Design review of a minibinder against a bacterial four helix bundle protein

A tyrosine in a short loop between helices is the most distinctive residue of this site on a bacterial four helix bundle protein. Its ring offers a broad surface to lie against and a hydroxyl for hydrogen bonding. The binder was a helical miniprotein of 69 residues.

Target sequence: MGAEIRSHRDLRVWQLGMDLAEKIYAVTAAFPRDELYGLTSQLRRAATSIPANIAEGNARHSTREYARHISIALGSLCEVETFLELSQRLKYGDAHAIAQSLTQLAGEGRMLRGLHKSLLTKLRPTTGPNHQPPATSHQPPATSHQPPATSH

Starting binder sequence: MTVFEARREFLRLLQSSDMSEEELDQLGSAMLLALLRMRKAGASDEEKLRFVEEAIRRLRERKRRARAS

Backbone model:
């Protein structure tokens, strides 16, 4: 019985996005209370948007819609990066935890950009003498060889 | 007063308001995003400080009117 991808829960990019969101909640718990409706709120919203859009995109039957949601997730990833860097400048939270979060975020970003490029390739007309195997509409497999090895 | 200190004062004043959580979040987010846009556009610390101080003034006026009604 081979495991097929049947929901977003089987996607490594989603799993890592969830791990990142949990880490952001933990990191921002140490932020000043004044930031509750400021930087804390913004970081938490942007961080949860990443796995949420991956899950929503995965549920679509259209490669174009899936790519659109991955693009939104990439936008949220850039927001998280910006707000974490701002947090460092303001000396909020634990510096090591923020640095670890930025490393995890970079890894998630590489996976999201790879997925986005794969989806865009599937939307292009096939006009060349390319013999690449057909890509599945269910997205890159959550292979054990996906680059979890590059998060620093 | 620095821009950073003024922003913290705005956030403290905002959180003591009788606004909904949604409105508090919207106003706090708007202040943060506005300051980031001004920084990207090269605005001086003086310009950013005046922006925050005006936001504080407007928030205090809003709170006064809400109590009077």
């Amino acid at each position: 019985m081979g495991a097929e991808i049947r929901s977003h829960r089987d996607l490594r990019v989603w799993q890592l996005g969830m791990d990142l969101a949990e880490k952001i909640y933990a990191v921002t718990a140490a932020f000043p209370r004044d930031e509750l409706y400021g930087l804390t709120s913004q970081l938490r919203r942007a961080a949860t948007s990443i796995p949420a859009n991956i899950a929503e995109g995965n549920a679509r039957h259209s490669t174009r819609e899936y790519a659109r949601h991955i693009s939104i997730a990439l936008g949220s990833l850039c927001e998280v990066e910006t707000f974490l860097e701002l947090s460092q400048r303001l000396k909020y939270g634990d510096a090591h935890a923020i640095a670890q979060s930025l490393t995890q975020l970079a890894g998630e970003g590489r996976m999201l950009r790879g997925l986005h490029k794969s989806l865009l390739t599937k939307l292009r007309p096939t006009t060349g003498p390319n013999h690449q195997p057909p890509a599945t509409s269910h997205q890159p497999p959550a292979t054990s060889h996906q680059p979890p090895a590059t998060s620093h | 007063m620095t821009v950073f200190e003024a922003r913290r004062e705005f956030l403290r004043l905002l959180q003591s308001s009788d606004m909904s959580e949604e409105e508090l979040d919207q106003l706090g987010s708007a202040m943060l995003l506005a300051l980031l846009r001004m920084r990207k556009a090269g605005a001086s610390d003086e310009e950013k400080l005046r922006f925050v101080e005006e936001a504080i003034r407007r928030l205090r006026e809003r709170k006064r009117r809400a109590r009077a009604s």

The tyrosine is the target's Tyr37. The site also includes the target's acidic Asp34, Glu35 and Glu79, its hydrophobic Leu39, Phe83, Leu86 and Leu90, and its polar Ser41 and Gln42. No binder here was made or tested, and all structures and binding effects are predictions. The starting design could not be placed on the target with confidence, and each round applied one or more replacements to the running best.

Round 1. Arg12→Tyr exchanged a positive charge for an aromatic ring in the binder's first helix, where the arginine had no dependable contacts yet. With this replacement, the predicted association seemed to deteriorate. The variant's placement was also uncertain, so contacts could not explain the decline. Arg12 stayed.

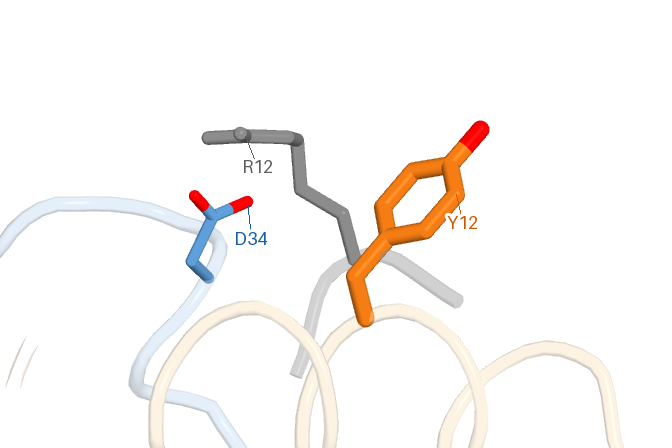
Binder Arg12→Tyr is shown with the target's Asp34, with the old side chain gray, the new one orange and target residues blue. Only one of the repeated predictions is pictured each time, with dashes for its possible hydrogen bonds; some don't hold up in repeat predictions, and the text doesn't count them.

Round 2. Gly28→Phe added a bulky ring to the binder's second helix, at a position with no established partner. It weakened predicted binding. No reliable binding mode emerged to show why, and the glycine was kept.

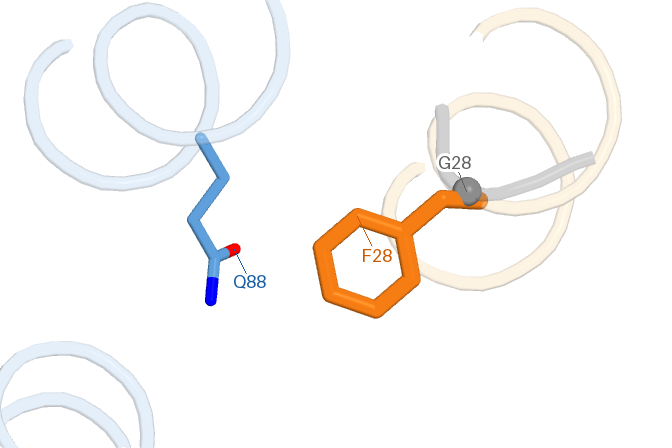
Binder Gly28→Phe is shown with the target's Gln88, the old binder laid onto the new pose.

Round 3. Asp25→Asn removed a negative charge from the second helix while keeping the side chain's size. The aspartate's partners were still unknown. When this was introduced, the prediction was for roughly steady binding. The complex remained poorly defined, so neutralizing this position was evidently not enough to settle it. The change was dropped.

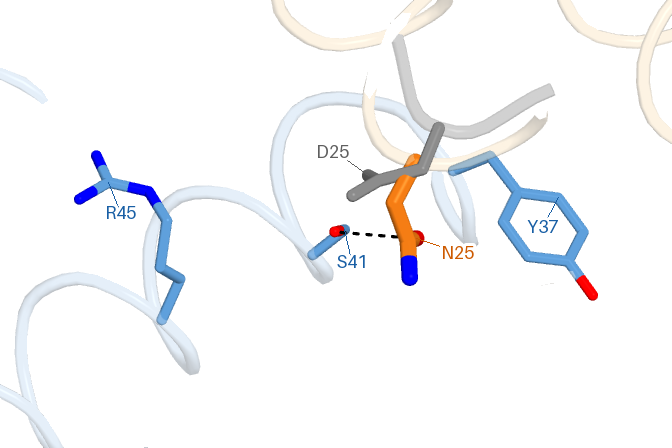
Binder Asp25→Asn is shown with the target's Tyr37, Ser41 and Arg45.

Round 4. Asp25→Pro replaced the same aspartate, still without known contacts, with a residue whose ring ties back to the backbone. Predicted affinity declined from the running best. Placement stayed uncertain, but proline lacks the amide hydrogen used in helical hydrogen bonds and may have disturbed the helix where asparagine had not. Asp25 remained.

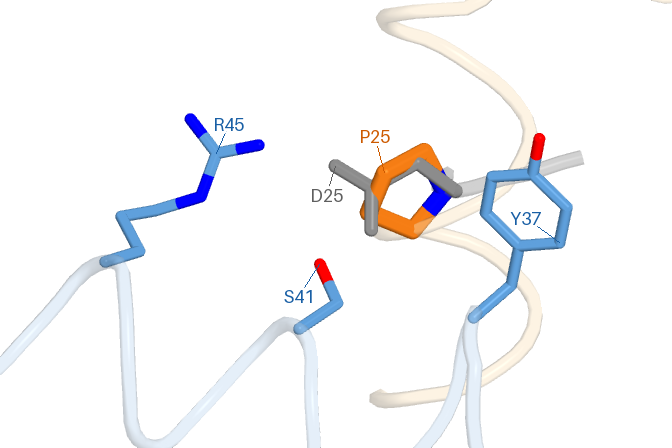
Binder Asp25→Pro is shown with the target's Tyr37, Ser41 and Arg45.

Round 5. Phe4→Glu put an acid in place of a ring near the start of the first helix, again with no trustworthy contacts to go on. In a word, the predicted effect was neutral. The binder still found no definite position, so the result said little about what this residue needed. The starting design remained the running best.

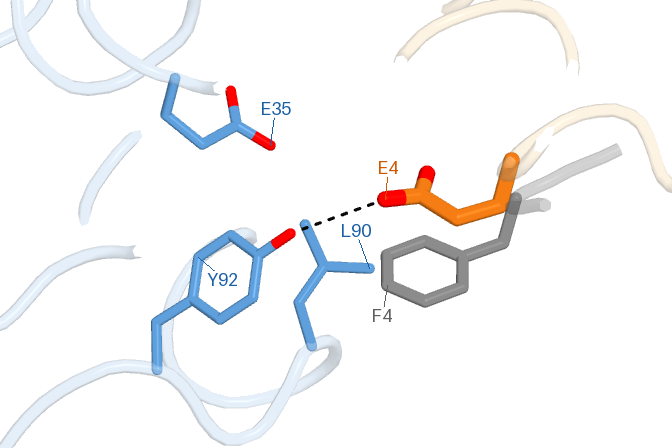
Binder Phe4→Glu is shown with the target's Glu35, Leu90 and Tyr92.

Round 6. Leu33→Lys introduced a long, positive side chain in the second helix, where the leucine had no assignable partner. Relative to the running best, it strengthened the predicted association. The binder now docked convincingly, with Lys33 forming a salt bridge to the target's Glu79. A charge pair that leucine could not make probably helped fix the helix in one position. Lys33 was carried forward.

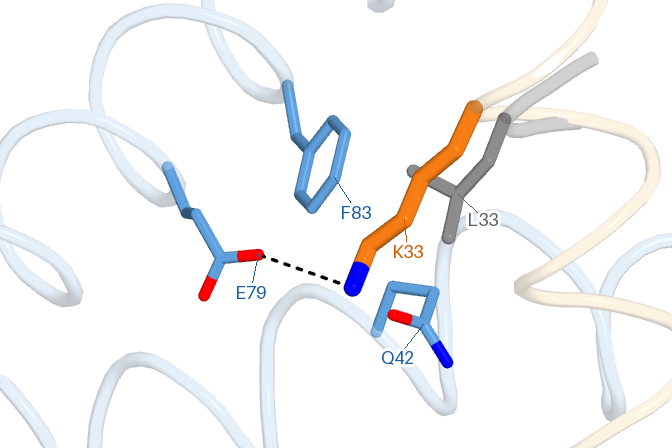
Binder Leu33→Lys is shown with the target's Gln42, Glu79 and Phe83.

Round 7. Arg8→His shortened a first-helix residue that lay against the target's Asp34 and formed a salt bridge with it. With this replacement, the modelled association seemed to deteriorate sharply, and the binder lost its defined placement. Histidine is mostly uncharged at neutral pH and has less reach than arginine, so it probably could not sustain the pairing. Arg8 was retained.

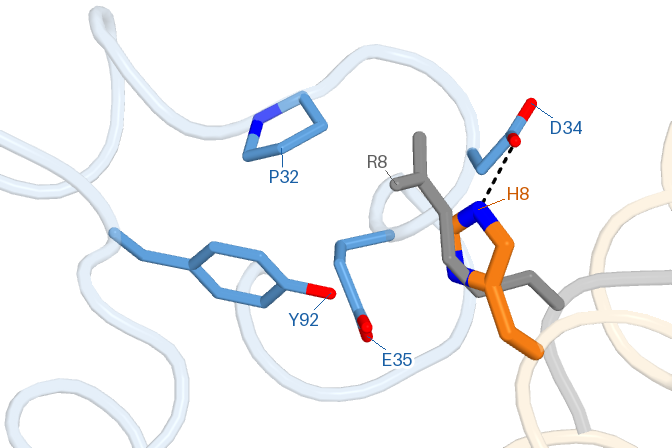
Binder Arg8→His is shown with the target's Pro32, Asp34, Glu35 and Tyr92.

Round 8. Arg39→Tyr altered a second-helix residue whose positive charge sat close to that of the target's Arg89. It had essentially no effect on predicted binding. The tyrosine only grazed Arg89. Either the repulsion had cost little, or removing it was offset by something the contacts did not reveal. The binder kept Arg39.

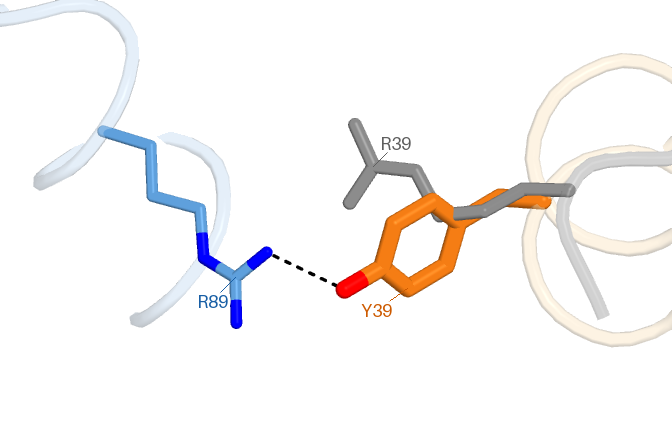
Binder Arg39→Tyr is shown with the target's Arg89.

Round 9. Leu32→Ile rearranged a second-helix side chain that rested on the target's Leu39 and Phe83. When it was introduced, the prediction was for looser binding, and the docked arrangement became unreliable. Isoleucine is just as hydrophobic but branches next to the backbone, which suggested that this patch was sensitive to shape as well as to oiliness. Leu32 stayed.

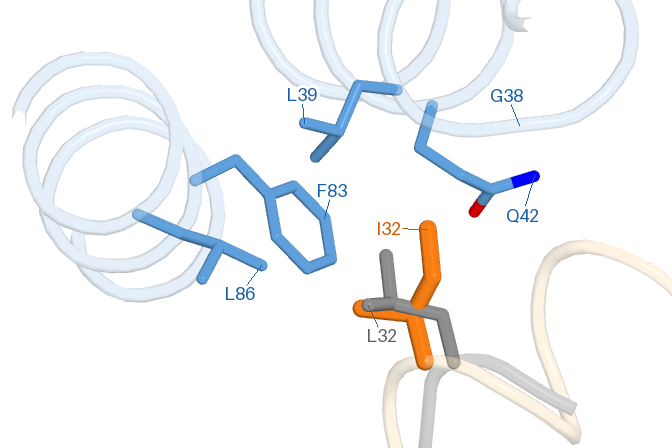
Binder Leu32→Ile is shown with the target's Gly38, Leu39, Gln42, Phe83 and Leu86.

Round 10. Leu32→Pro replaced the same leucine, and its contact with the target's Leu39 and Phe83, with a compact ring. Predicted affinity fell far below the running best, and no credible complex remained. Proline probably both failed to reach the hydrophobic patch and distorted the middle of the helix. It was discarded.

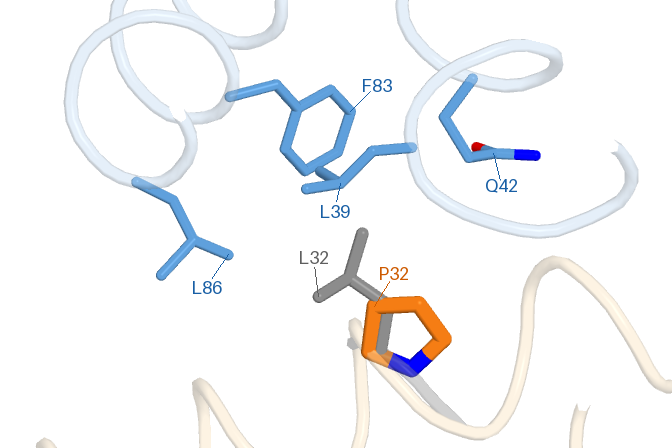
Binder Leu32→Pro is shown with the target's Leu39, Gln42, Phe83 and Leu86, the variant laid onto the earlier design's pose.

Round 11. Arg7→Gln, Glu21→Tyr and Asp25→Glu were made together. In the first helix, Arg7 had formed a salt bridge with the target's Glu35. In the second, Glu21 had brushed the target's Tyr37, and Asp25 had hydrogen bonded to its Ser41. In short, predicted binding was much worse, and the binder could no longer be placed reliably. Loss of the Arg7 charge pair was a plausible cause, but the three effects could not be separated. None was kept.

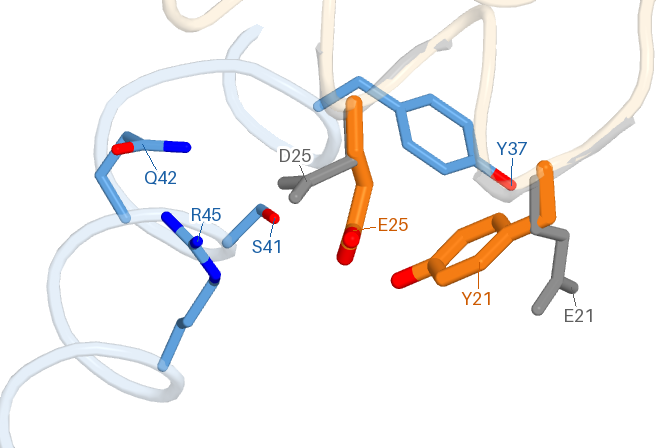
Binder Asp25→Glu and Glu21→Tyr are shown with the target's Tyr37, Ser41, Gln42 and Arg45, the variant laid onto the earlier design's pose.

Round 12. Glu21→Ile, Leu24→Ile and Lys33→Arg all fell in the second helix. Glu21 had lightly touched the target's Tyr37, Leu24 had rested against that ring, and Lys33 had paired with the target's Glu79. Relative to the running best, the set weakened the predicted association and left the binding mode in doubt. Arginine preserved the charge but changed its geometry, and the isoleucines added branching near the backbone. Any of these might have mattered, and all were dropped.

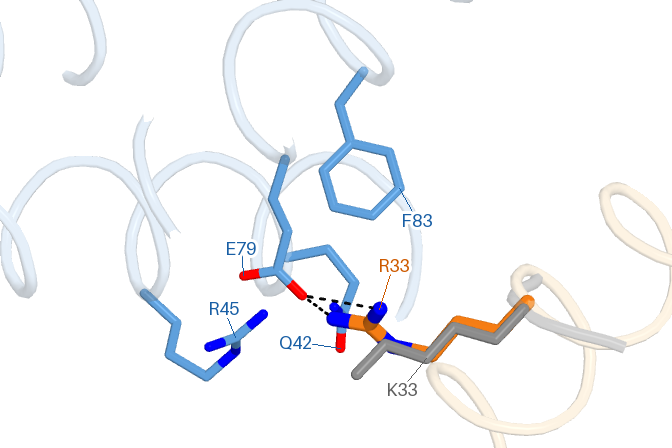
Binder Lys33→Arg is shown with the target's Gln42, Arg45, Glu79 and Phe83.

Round 13. Phe4→Asn put a small, neutral amide in place of the first-helix ring, which now lay against the target's Leu90 and Tyr92. With this replacement, the computed association seemed to improve greatly. Asn4 still touched Leu90 but no longer met Tyr92, so added contact did not explain the gain. Perhaps the ring had been too bulky for this edge of the site. Glutamate had brought no gain here, but it carried a charge and was tried before the binder had a settled position. Asn4 joined Lys33 in the running best.

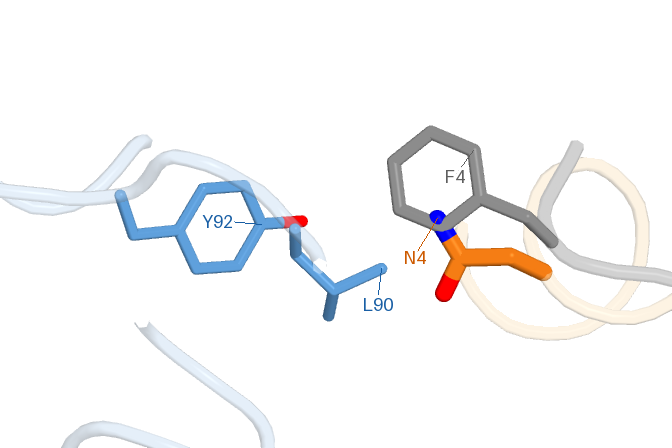
Binder Phe4→Asn is shown with the target's Leu90 and Tyr92.

Round 14. Arg8→His and Gln15→His in the first helix were combined with Ser29→Thr in the second. Arg8 had lain against the target's Pro32 and Asp34, forming a salt bridge with the latter. Gln15 had hydrogen bonded to the backbone of the target's Arg33 and Asp34 and leaned on Asp34 and Tyr37. Ser29 had hydrogen bonded to the target's Gln42. The combination greatly weakened predicted binding, and the complex became ill defined. Arg8→His had been very damaging alone in round 7 and might have sufficed here, leaving the other two unjudged. The running best was unchanged.

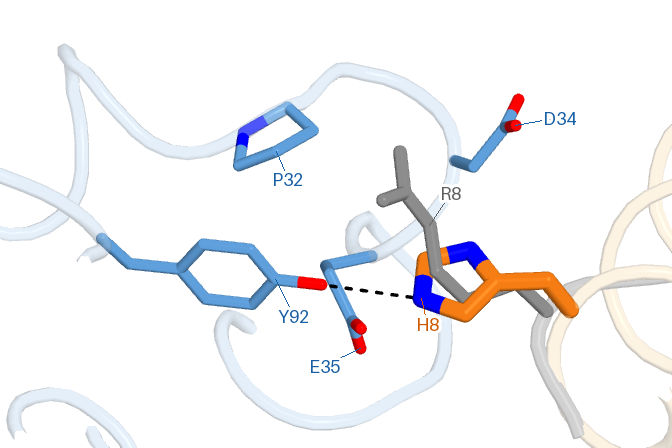
Binder Arg8→His is shown with the target's Pro32, Asp34, Glu35 and Tyr92.

Round 15. Leu24→Lys, Asp25→Glu and Ser29→Gly were made together in the second helix. Leu24 had rested on the target's Tyr37, while Asp25 and Ser29 had hydrogen bonded to its Ser41 and Gln42, respectively. When these were introduced, the prediction was for tighter binding. Lys24 and Glu25 both lay against Tyr37, and Gly29 made only slight contact with Tyr37 and Gln42. Both hydrogen bonds were gone, as was the packing of binder Gln15 on the target's Asp34. The methylene groups of lysine and glutamate may have covered the ring while leaving their charges exposed to water. No single replacement could be credited, especially as Asp25→Glu had also been part of the much weaker variant in round 11. All three were carried forward.

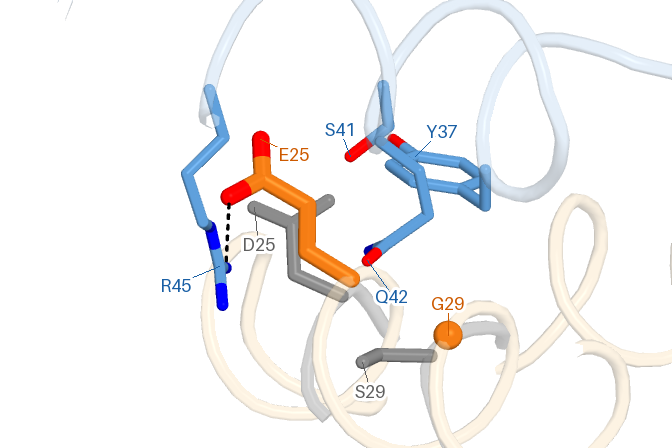
Binder Asp25→Glu and Ser29→Gly are shown with the target's Tyr37, Ser41, Gln42 and Arg45.

Round 16. Leu32→Asn put a polar amide where the second-helix leucine sat against the target's Leu39, Gln42 and Phe83. Predicted affinity declined steeply from the running best. Asn32 hydrogen bonded to the target's Gln42 and touched its Leu86, but contact with Leu39 and Phe83 was lost. The hydrogen bond apparently could not make up for the hydrophobic fit, consistent with the declines seen for isoleucine and proline. Leu32 was retained.

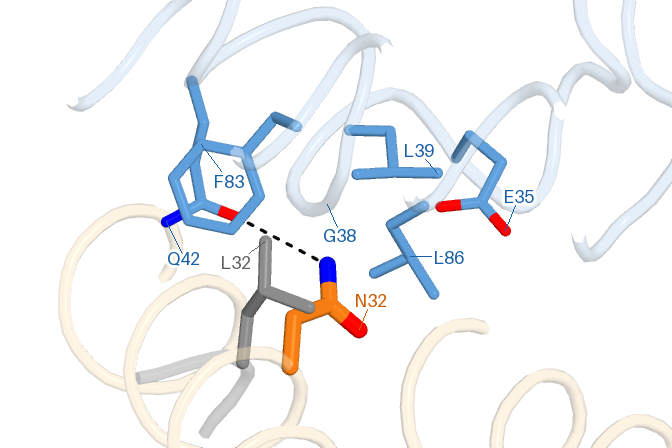
Binder Leu32→Asn is shown with the target's Glu35, Gly38, Leu39, Gln42, Phe83 and Leu86.

The best design overall came from round 15 and carried Phe4→Asn, Leu24→Lys, Asp25→Glu, Ser29→Gly and Leu33→Lys. It was predicted to bind far better than the start, with a confidently modelled interface.

Final binder sequence: MTVNEARREFLRLLQSSDMSEEEKEQLGGAMLKALLRMRKAGASDEEKLRFVEEAIRRLRERKRRARAS

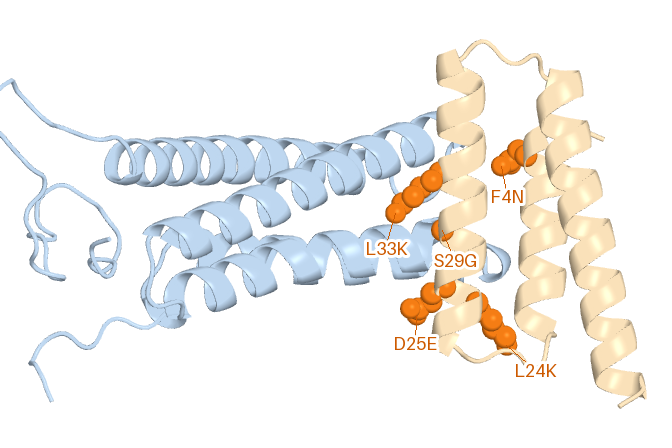
The whole final complex is shown with the target pale blue, the binder pale orange and the side chains that differ from the start as orange spheres.

The predictions favored a binder that met the target's acids with long, positive side chains. In the first helix, Arg7 paired with the target's Glu35, and Arg8 and Arg12 with its Asp34, while binder Leu11 lay over the target's Asp34, Glu35 and Gly38. In the second helix, Lys33 paired with the target's Glu79. Single replacements supported Arg8 and Lys33 most directly.

On the hydrophobic patch, the predictions favored leucine at binder position 32, against the target's Leu39, Gln42 and Phe83, with binder Leu36 also on Phe83. Around the target's Tyr37 they favored long polar side chains, though on evidence from combined replacements only. Binder Gln15, Glu21, Lys24 and Glu25 all lay against the ring, with Glu21 hydrogen bonding to Tyr37 and Gln15 to the backbone of the target's Arg33. Binder position 4 did best with a small, neutral amide, and position 39 accepted arginine or tyrosine about equally.

The predictions argued against histidine at binder position 8, proline within the second helix, and isoleucine or asparagine at position 32. Aromatic rings at positions 12 and 28 also fared worse, although they were tried only before the binder had a defined place on the target.